# Reshaping a nanobody against a bacterial Se/S carrier-like domain

A methionine projected from a helix at the centre of the target site, flanked by a tyrosine and a leucine, with a short strand alongside and charged residues further along the helix. The target was a bacterial putative Se/S carrier protein-like domain-containing protein, and the binder was a nanobody.

Target sequence: MEEASRINYYILFENYTQGMLLQELLREEHISSRISPAPRSIQGELGCGMSLLIQPEDIDRVRECIEKNHAEYHHIAALPCQINPRRNRFC

Starting nanobody: EVQLVESGGGLVQPGRSLTLSCAASGFTISDYVMGWYRQAPGKQRELVAAIEGSDTYLADSVKGRFTISRDNAKNSIYLQMNSLRPEDTALYYCAALDIGYDFTSYWGQGTQVTVSS

Computed backbone of the complex, before any changes:
């Protein structure tokens, strides 16, 4: 339960170019992000399965970077995460 | 082994053209998003162009002057650079994003483009 309280943020995209562009903007601001397959529960009907995984302590800086640069994305989802080395569940 | 090998860079005068090539081996480019990045000394790297399926992207700074294309038979992508300006001077990198599996990124070593009078 206590380990499951950690929240990870995923930025989802309509296409891969949106994700590539945003990651470059975040890199310029020295904000860590990891390209990751989108968790199935939040991908929904999006054709693009790319996500940027953002640490909870960075999400406010990420939102500011997006707003400042008018970066395009689809939406941001927050998921509690349990570590499963064999499967990607909710993370 | 995945490899990306850029070629076609050089020293040219403003207003001239160059074509950059990137030959991929170890994978089939149709399963990847392919792109061109550039980095000038003292500046941050930027995405210049990308091709995903039939869709292309060009940075605003190069629209109307640069074109990206793909030749699946040669497993290669190209960047046609027309009306070159001194601010286009940079090391140009080919990059590939594996959208069919794990989103691993691969990078070439780059080819230098220098635009000067």
């Amino acid at each position: 339960m206590e380990e499951a309280s950690r929240i990870n943020y995923y930025i989802l995209f309509e296409n891969y170019t949106q994700g590539m562009l945003l990651q470059e903007l975040l890199r310029e601001e020295h904000i860590s992000s990891r390209i990751s397959p989108a968790p199935r529960s939040i991908q929904g009907e999006l054709g693009c399965g790319m996500s940027l995984l953002i640490q909870p302590e960075d999400i406010d800086r990420v939102r500011e970077c997006i707003e400042k640069n008018h970066a395009e994305y689809h939406h941001i989802a927050a998921l509690p995460c349990q570590i499963n080395p064999r499967r990607n569940r909710f993370c | 082994e995945v490899q990306l090998v850029e070629s076609g860079g050089g020293l040219v005068q403003p207003g001239r053209s160059l074509t950059l090539s990137c030959a991929a081996s170890g994978f089939t480019i149709s399963d990847y998003v392919m792109g061109w990045y550039r980095q000038a000394p003292g500046k941050q790297r930027e995405l210049v162009a990308a091709i995903e399926g039939s869709d292309t992207y060009l940075a605003d700074s190069v629209k109307g002057r640069f074109t990206i294309s793909r030749d699946n038979a040669k497993n290669s992508i190209y960047l046609q650079m027309n009306s070159l300006r001194p601010e286009d001077t940079a090391l140009y990198y080919c990059a590939a994003l594996d959208i069919g599996y794990d989103f691993t990124s691969y990078w070439g070593q780059g080819t230098q483009v220098t635009v000067s009078s």

Every structure and outcome here was computed, so each verdict rests on a predicted interface and none on an experiment. Residues are numbered sequentially along each chain, without an antibody numbering scheme.

## 1. Tyrosine in place of Ser105

The nanobody's Ser105, in CDR3, only grazed the target's Ile35. With tyrosine swapped in, the design was predicted to bind more strongly than the starting nanobody and became the current lead. The ring lay against target Met20 and Ile35, probably covering hydrophobic surface that serine was too small to reach.

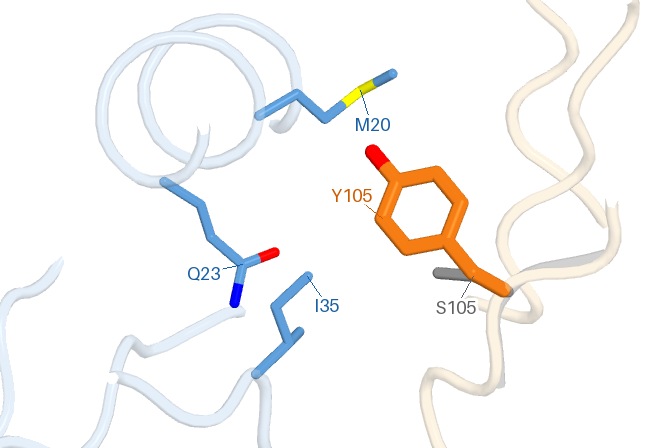
Tyrosine (orange) replaces binder Ser105 (gray) beside target Met20, Gln23 and Ile35 (blue). Dashes in these pictures mark polar contacts in a single prediction; the text goes by what most predictions agree on, which may be fewer bonds.

## 2. Glycine in place of Tyr57, valine in place of Ile99

Tyr57 in CDR2 rested on target Thr17 and Leu21, while Ile99 in CDR3 met target Tyr16. Predicted engagement intensified, and both changes were carried forward.

Val99 still met Tyr16, whereas Gly57 hardly reached the helix. The binder's framework contacts also shifted: Tyr37 left target Glu24, and Gln44 moved its hydrogen bond from target Glu28 to Arg27. Losing bulk may have let the nanobody settle differently, though this design alone could not separate the two changes.

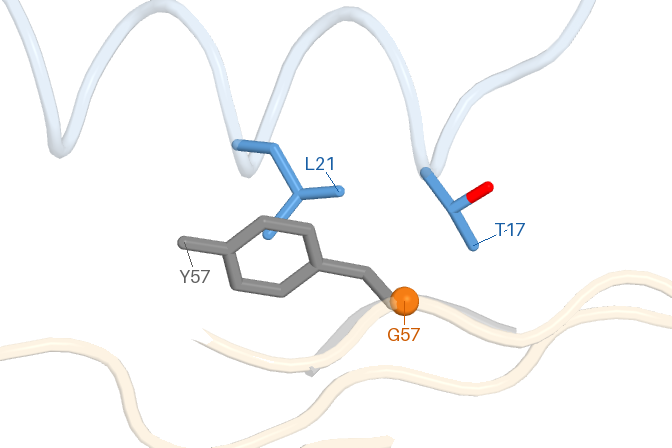
Glycine replaces binder Tyr57 near target Thr17 and Leu21, with the old binder laid onto the new pose.

## 3. Valine in place of Gly57

The binder's Gly57 skimmed target Thr17 and Leu21. Valine was predicted to reduce affinity relative to the current lead. It gained contact with Thr17, but binder Leu47 lost target Leu21 and binder Tyr105 lost target Met20. A side chain here may have propped the surfaces apart.

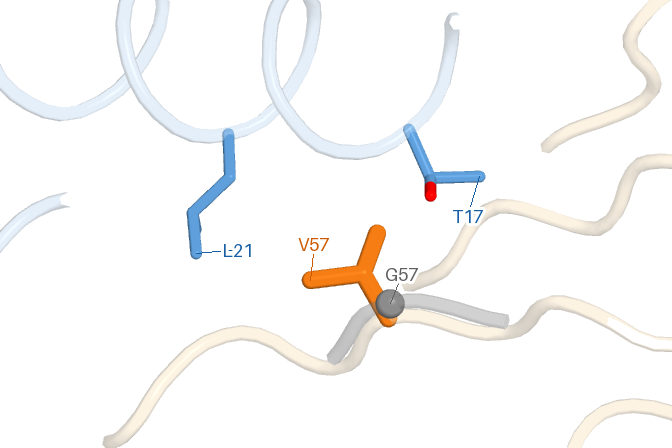
Valine replaces binder Gly57 near target Thr17 and Leu21.

## 4. Isoleucine in place of Leu97

Leu97 in CDR3 sat against target Met20. The isoleucine design fell far below the current lead in predicted binding. Ile97 kept that contact, but binder Ala50 lost Met20, Tyr105 lost target Ile35, and Gln44 lost its hydrogen bond to target Arg27. Isoleucine branches closer to the backbone, which perhaps disturbed its neighbours.

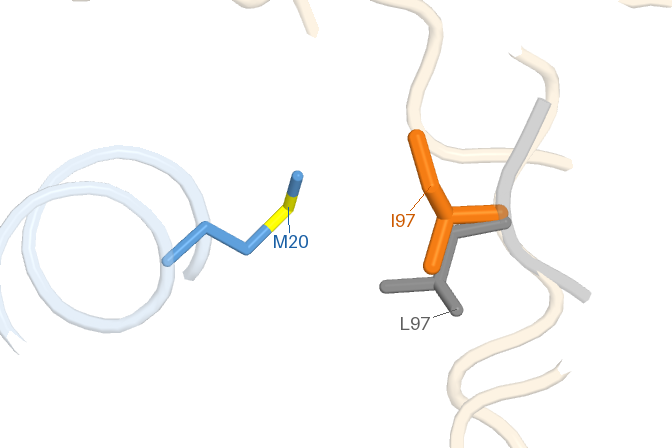
Isoleucine replaces binder Leu97 near target Met20, with the old binder laid onto the new pose.

## 5. Glutamate in place of Asp55

Asp55 in CDR2 touched Asn15 in a target loop. With glutamate, computed binding was lower. The longer side chain kept the same charge and the same partner, so the contacts did not explain the loss.

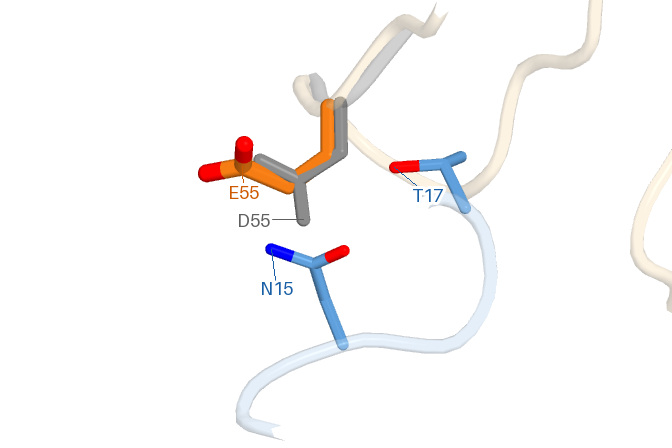
Glutamate replaces binder Asp55 near target Asn15 and Thr17.

## 6. Tyrosine in place of Leu97

The current lead's Leu97 leaned on target Met20. Swapping in tyrosine gave a far weaker predicted binder. The complex could not be modelled reliably, leaving no contacts to interpret. A rigid ring with a polar tip may not have fitted the space leucine occupied.

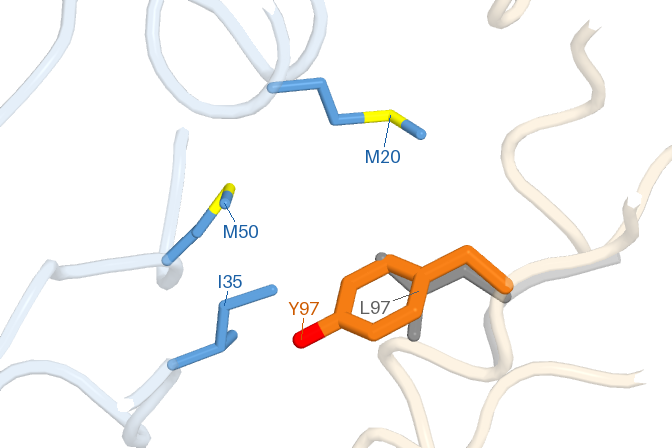
Tyrosine replaces binder Leu97, shown with target Met20, Ile35 and Met50.

## 7. Isoleucine in place of Val33

Val33 in CDR1 bridged target Tyr16 and Met20. With isoleucine, modelled engagement faded. Both contacts survived, but binder Ala50 lost Met20, suggesting that even one extra carbon crowded this spot.

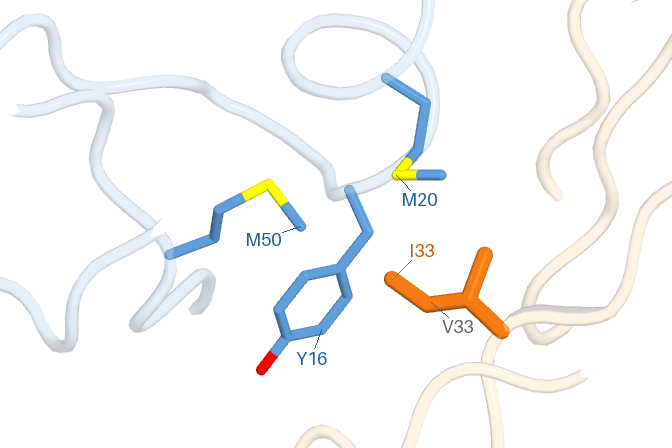
Isoleucine replaces binder Val33 near target Tyr16, Met20 and Met50.

## 8. Histidine in place of Glu52

Glu52 in CDR2 lay against target Tyr16. Histidine was predicted to enhance affinity, and this design became the current lead. His52 kept the contact, while binder Leu97 now met target Ile35 instead of Met20. A largely neutral aromatic ring plausibly suited the tyrosine better than a carboxylate, which is costly to shield from water.

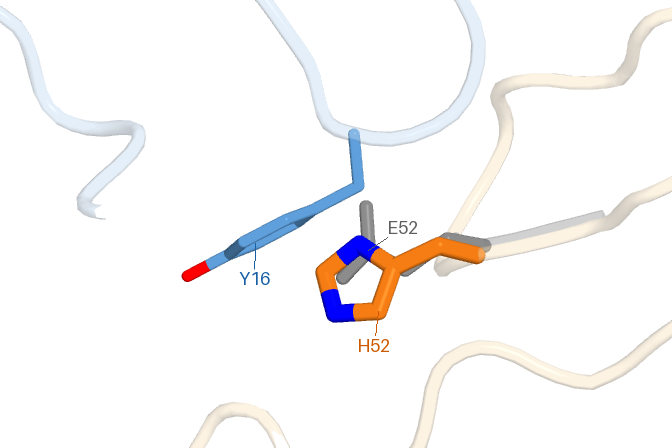
Histidine replaces binder Glu52 beside target Tyr16.

## 9. Leucine in place of Val99

The binder's Val99 also touched target Tyr16. Leucine roughly matched the current lead in predicted binding, so valine stayed. Leu99 held the contact, and binder Leu97 switched from target Ile35 back to Met20. The added bulk apparently offered little.

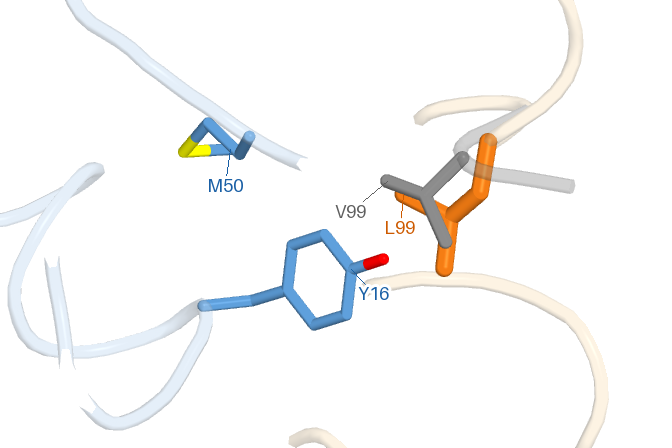
Leucine replaces binder Val99 near target Tyr16 and Met50.

## 10. Phenylalanine in place of Gly57

The binder's Gly57 made only glancing contact with target Thr17 and Leu21. With phenylalanine, predicted binding was far lower.

The ring met Leu21, and the framework returned toward its starting arrangement. Binder Tyr37 and Arg45 regained target Glu24, while target Arg27 lost its hydrogen bond from Gln44 and its salt bridge with Glu46. Bulk at position 57 seemed to impose a less favorable seating, despite the contacts it added.

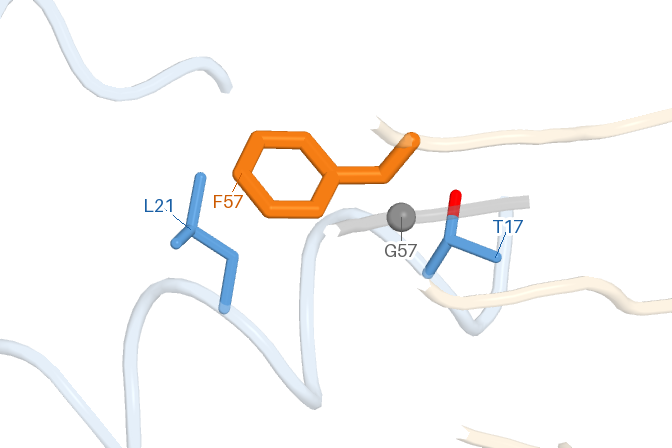
Phenylalanine replaces binder Gly57 near target Thr17 and Leu21.

## 11. Tyrosine in place of Leu58

Leu58 in CDR2 brushed target Leu21. With tyrosine there, the nanobody ended up a weaker predicted binder. The ring made no firmer contact, while binder Glu46 lost its salt bridge to target Arg27 and Leu97 lost target Ile35. The cost was probably indirect.

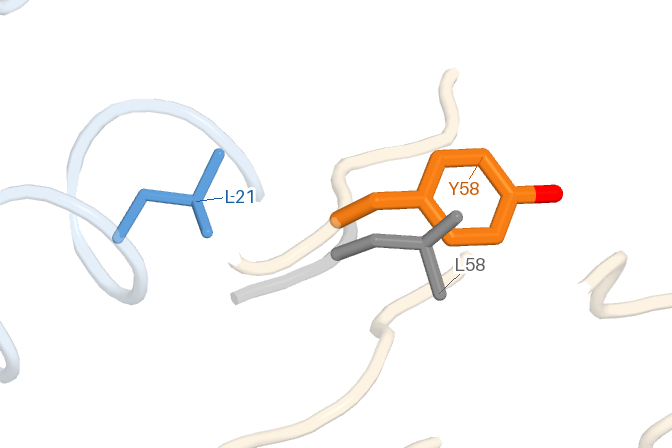
Tyrosine replaces binder Leu58 near target Leu21.

## 12. Isoleucine in place of Leu97, with His52 present

In the current lead, Leu97 rested on target Ile35. Isoleucine was predicted to reduce affinity. It met target Met20 instead, and the salt bridge from binder Glu46 to target Arg27 disappeared. The penalty was smaller than in design 4, but again suggested that shape mattered as well as hydrophobicity.

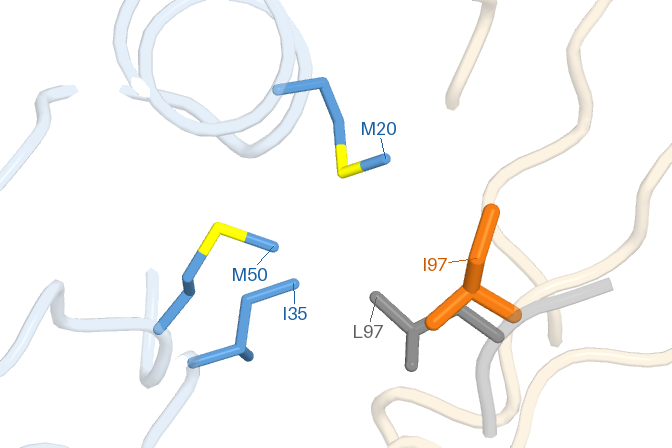
Isoleucine replaces binder Leu97 near target Met20, Ile35 and Met50.

## 13. Glycine in place of Val99, isoleucine in place of Tyr105

In CDR3, Val99 touched target Tyr16, and Tyr105 covered target Met20 and Ile35. Predicted engagement faded sharply, and no trustworthy arrangement of the complex emerged. Shrinking both side chains may have removed too much hydrophobic contact, but neither change could be blamed individually.

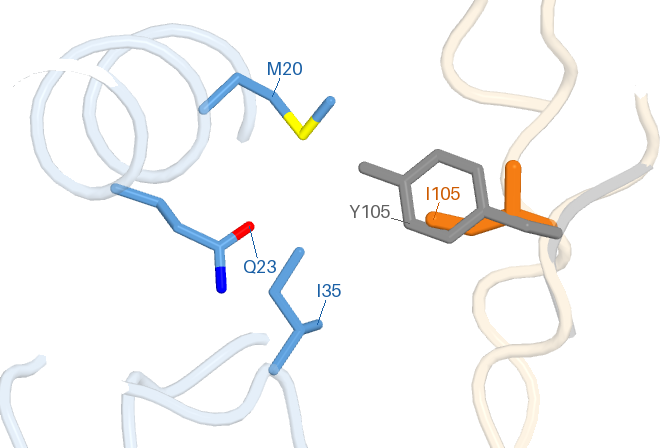
Isoleucine replaces binder Tyr105 near target Met20, Gln23 and Ile35, with the variant laid onto the earlier design's pose.

## 14. Glutamate in place of Asp55, tyrosine in place of Gly57

In CDR2, Asp55 met target Asn15, and Gly57 grazed target Thr17 and Leu21. The pair underperformed the current lead in predicted binding. Glu55 found no stable partner, Tyr57 lay across Thr17 and Leu21, and the framework rearranged as in design 10. Either change could have contributed.

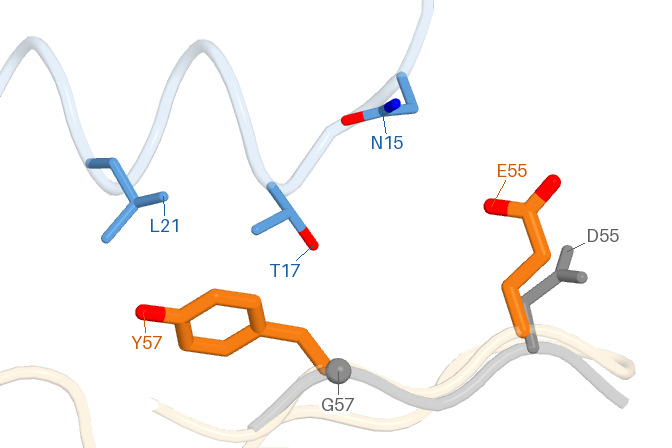
Glutamate and tyrosine replace binder Asp55 and Gly57 near target Asn15, Thr17 and Leu21, with the old binder laid onto the new pose.

## 15. Isoleucine in place of Val99

This change restored the starting residue where binder Val99 met target Tyr16. Computed binding held about steady, and valine was retained. Ile99 touched the same tyrosine, although binder Leu97 lost target Ile35. Valine, leucine and isoleucine thus seemed interchangeable here.

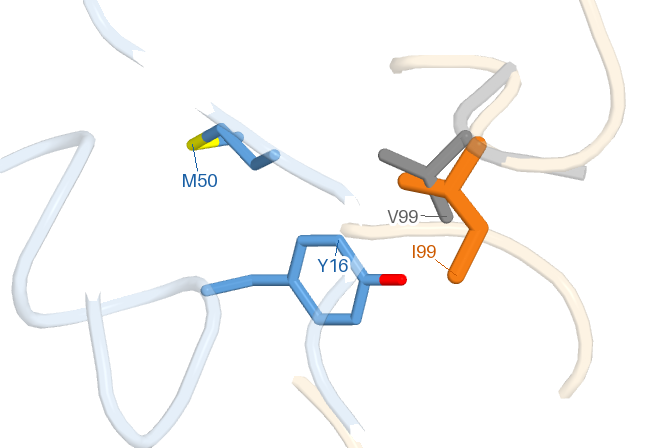
Isoleucine replaces binder Val99 near target Tyr16 and Met50.

## 16. Tyrosine in place of Gly57

The starting tyrosine returned on its own where binder Gly57 skimmed target Thr17 and Leu21. The result was a far weaker predicted binder. Tyr57 met Leu21, and the framework again traded its bonds to target Arg27 for contacts with Glu24 and Glu28. Together with design 15, this pointed to glycine as the source of the gain in design 2.

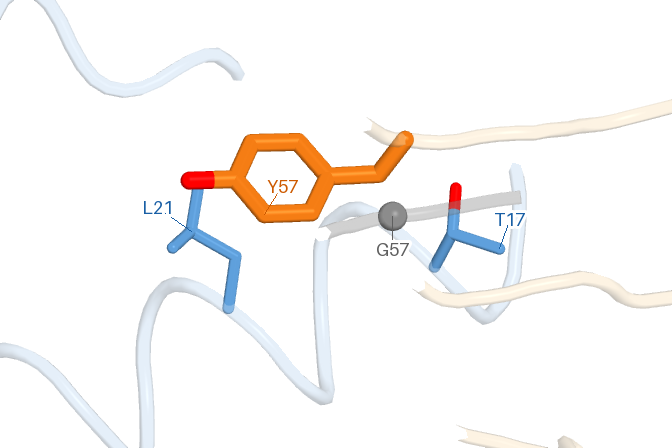
Tyrosine replaces binder Gly57 near target Thr17 and Leu21.

## 17. Asparagine in place of Ile51

Ile51 in CDR2 scarcely reached target Thr17. With asparagine, modelled engagement remained about the same, and the change was not kept. Asn51 was equally peripheral, which probably explained why its polarity mattered little to the interface.

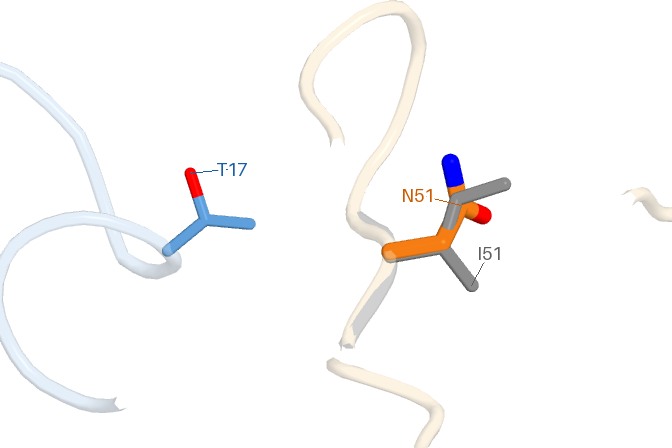
Asparagine replaces binder Ile51 near target Thr17.

## 18. Leucine in place of Val33, tyrosine in place of Gly57

Binder Val33 sat against target Tyr16 and Met20, while Gly57 brushed target Thr17 and Leu21. Together, the changes were predicted to reduce affinity greatly. Leu33 kept both partners and Tyr57 met Leu21, but binder Leu47, Ala50 and Asp55 lost target Leu21, Met20 and Asn15, respectively. Crowding was a likely cause, though leucine's share was unclear because tyrosine alone had already been so costly.

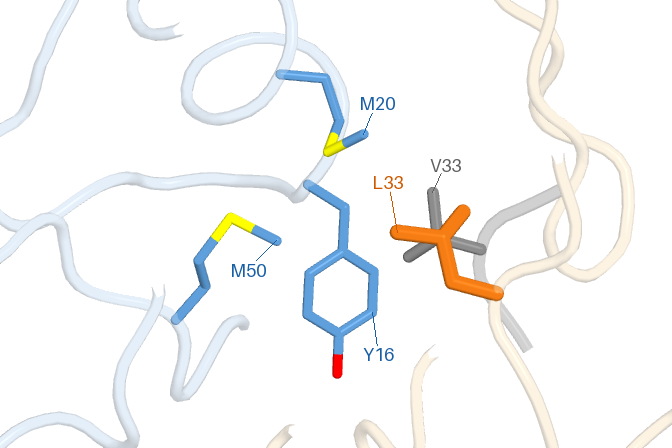
Leucine replaces binder Val33 near target Tyr16, Met20 and Met50.

## What this target wants from a binder

Design 8 was the best overall, carrying His52, Gly57, Val99 and Tyr105. Its interface was confidently modelled, and its predicted binding was far better than the starting nanobody's.

Final sequence: EVQLVESGGGLVQPGRSLTLSCAASGFTISDYVMGWYRQAPGKQRELVAAIHGSDTGLADSVKGRFTISRDNAKNSIYLQMNSLRPEDTALYYCAALDVGYDFTYYWGQGTQVTVSS

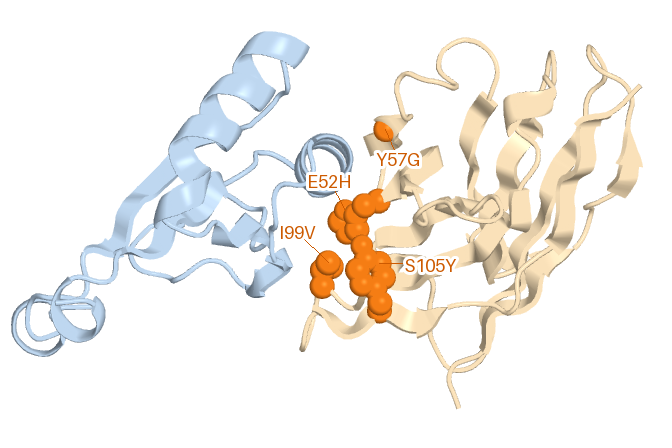
The final complex shows the target in pale blue and the binder in pale orange, with side chains that differ from the start as orange spheres.

The predictions favored a closely fitted, mostly hydrophobic cover over target Tyr16, Met20 and Ile35. On the binder, that meant compact valine at 33, histidine over glutamate at 52, leucine at 97, a branched aliphatic residue at 99 and tyrosine at 105. Binder Leu47 on the helix and Phe103, spanning target Tyr16, Ile35, Pro37 and Met50, also carried the interface, though neither was varied.

Around that core, they favored aspartate at binder position 55 and glycine at 57, with framework Gln44 and Glu46 reaching target Arg27. They disfavored adding a side chain at 57, especially an aromatic one, enlarging residue 33, 55 or 58, putting isoleucine or tyrosine at 97, and shrinking 99 and 105 together.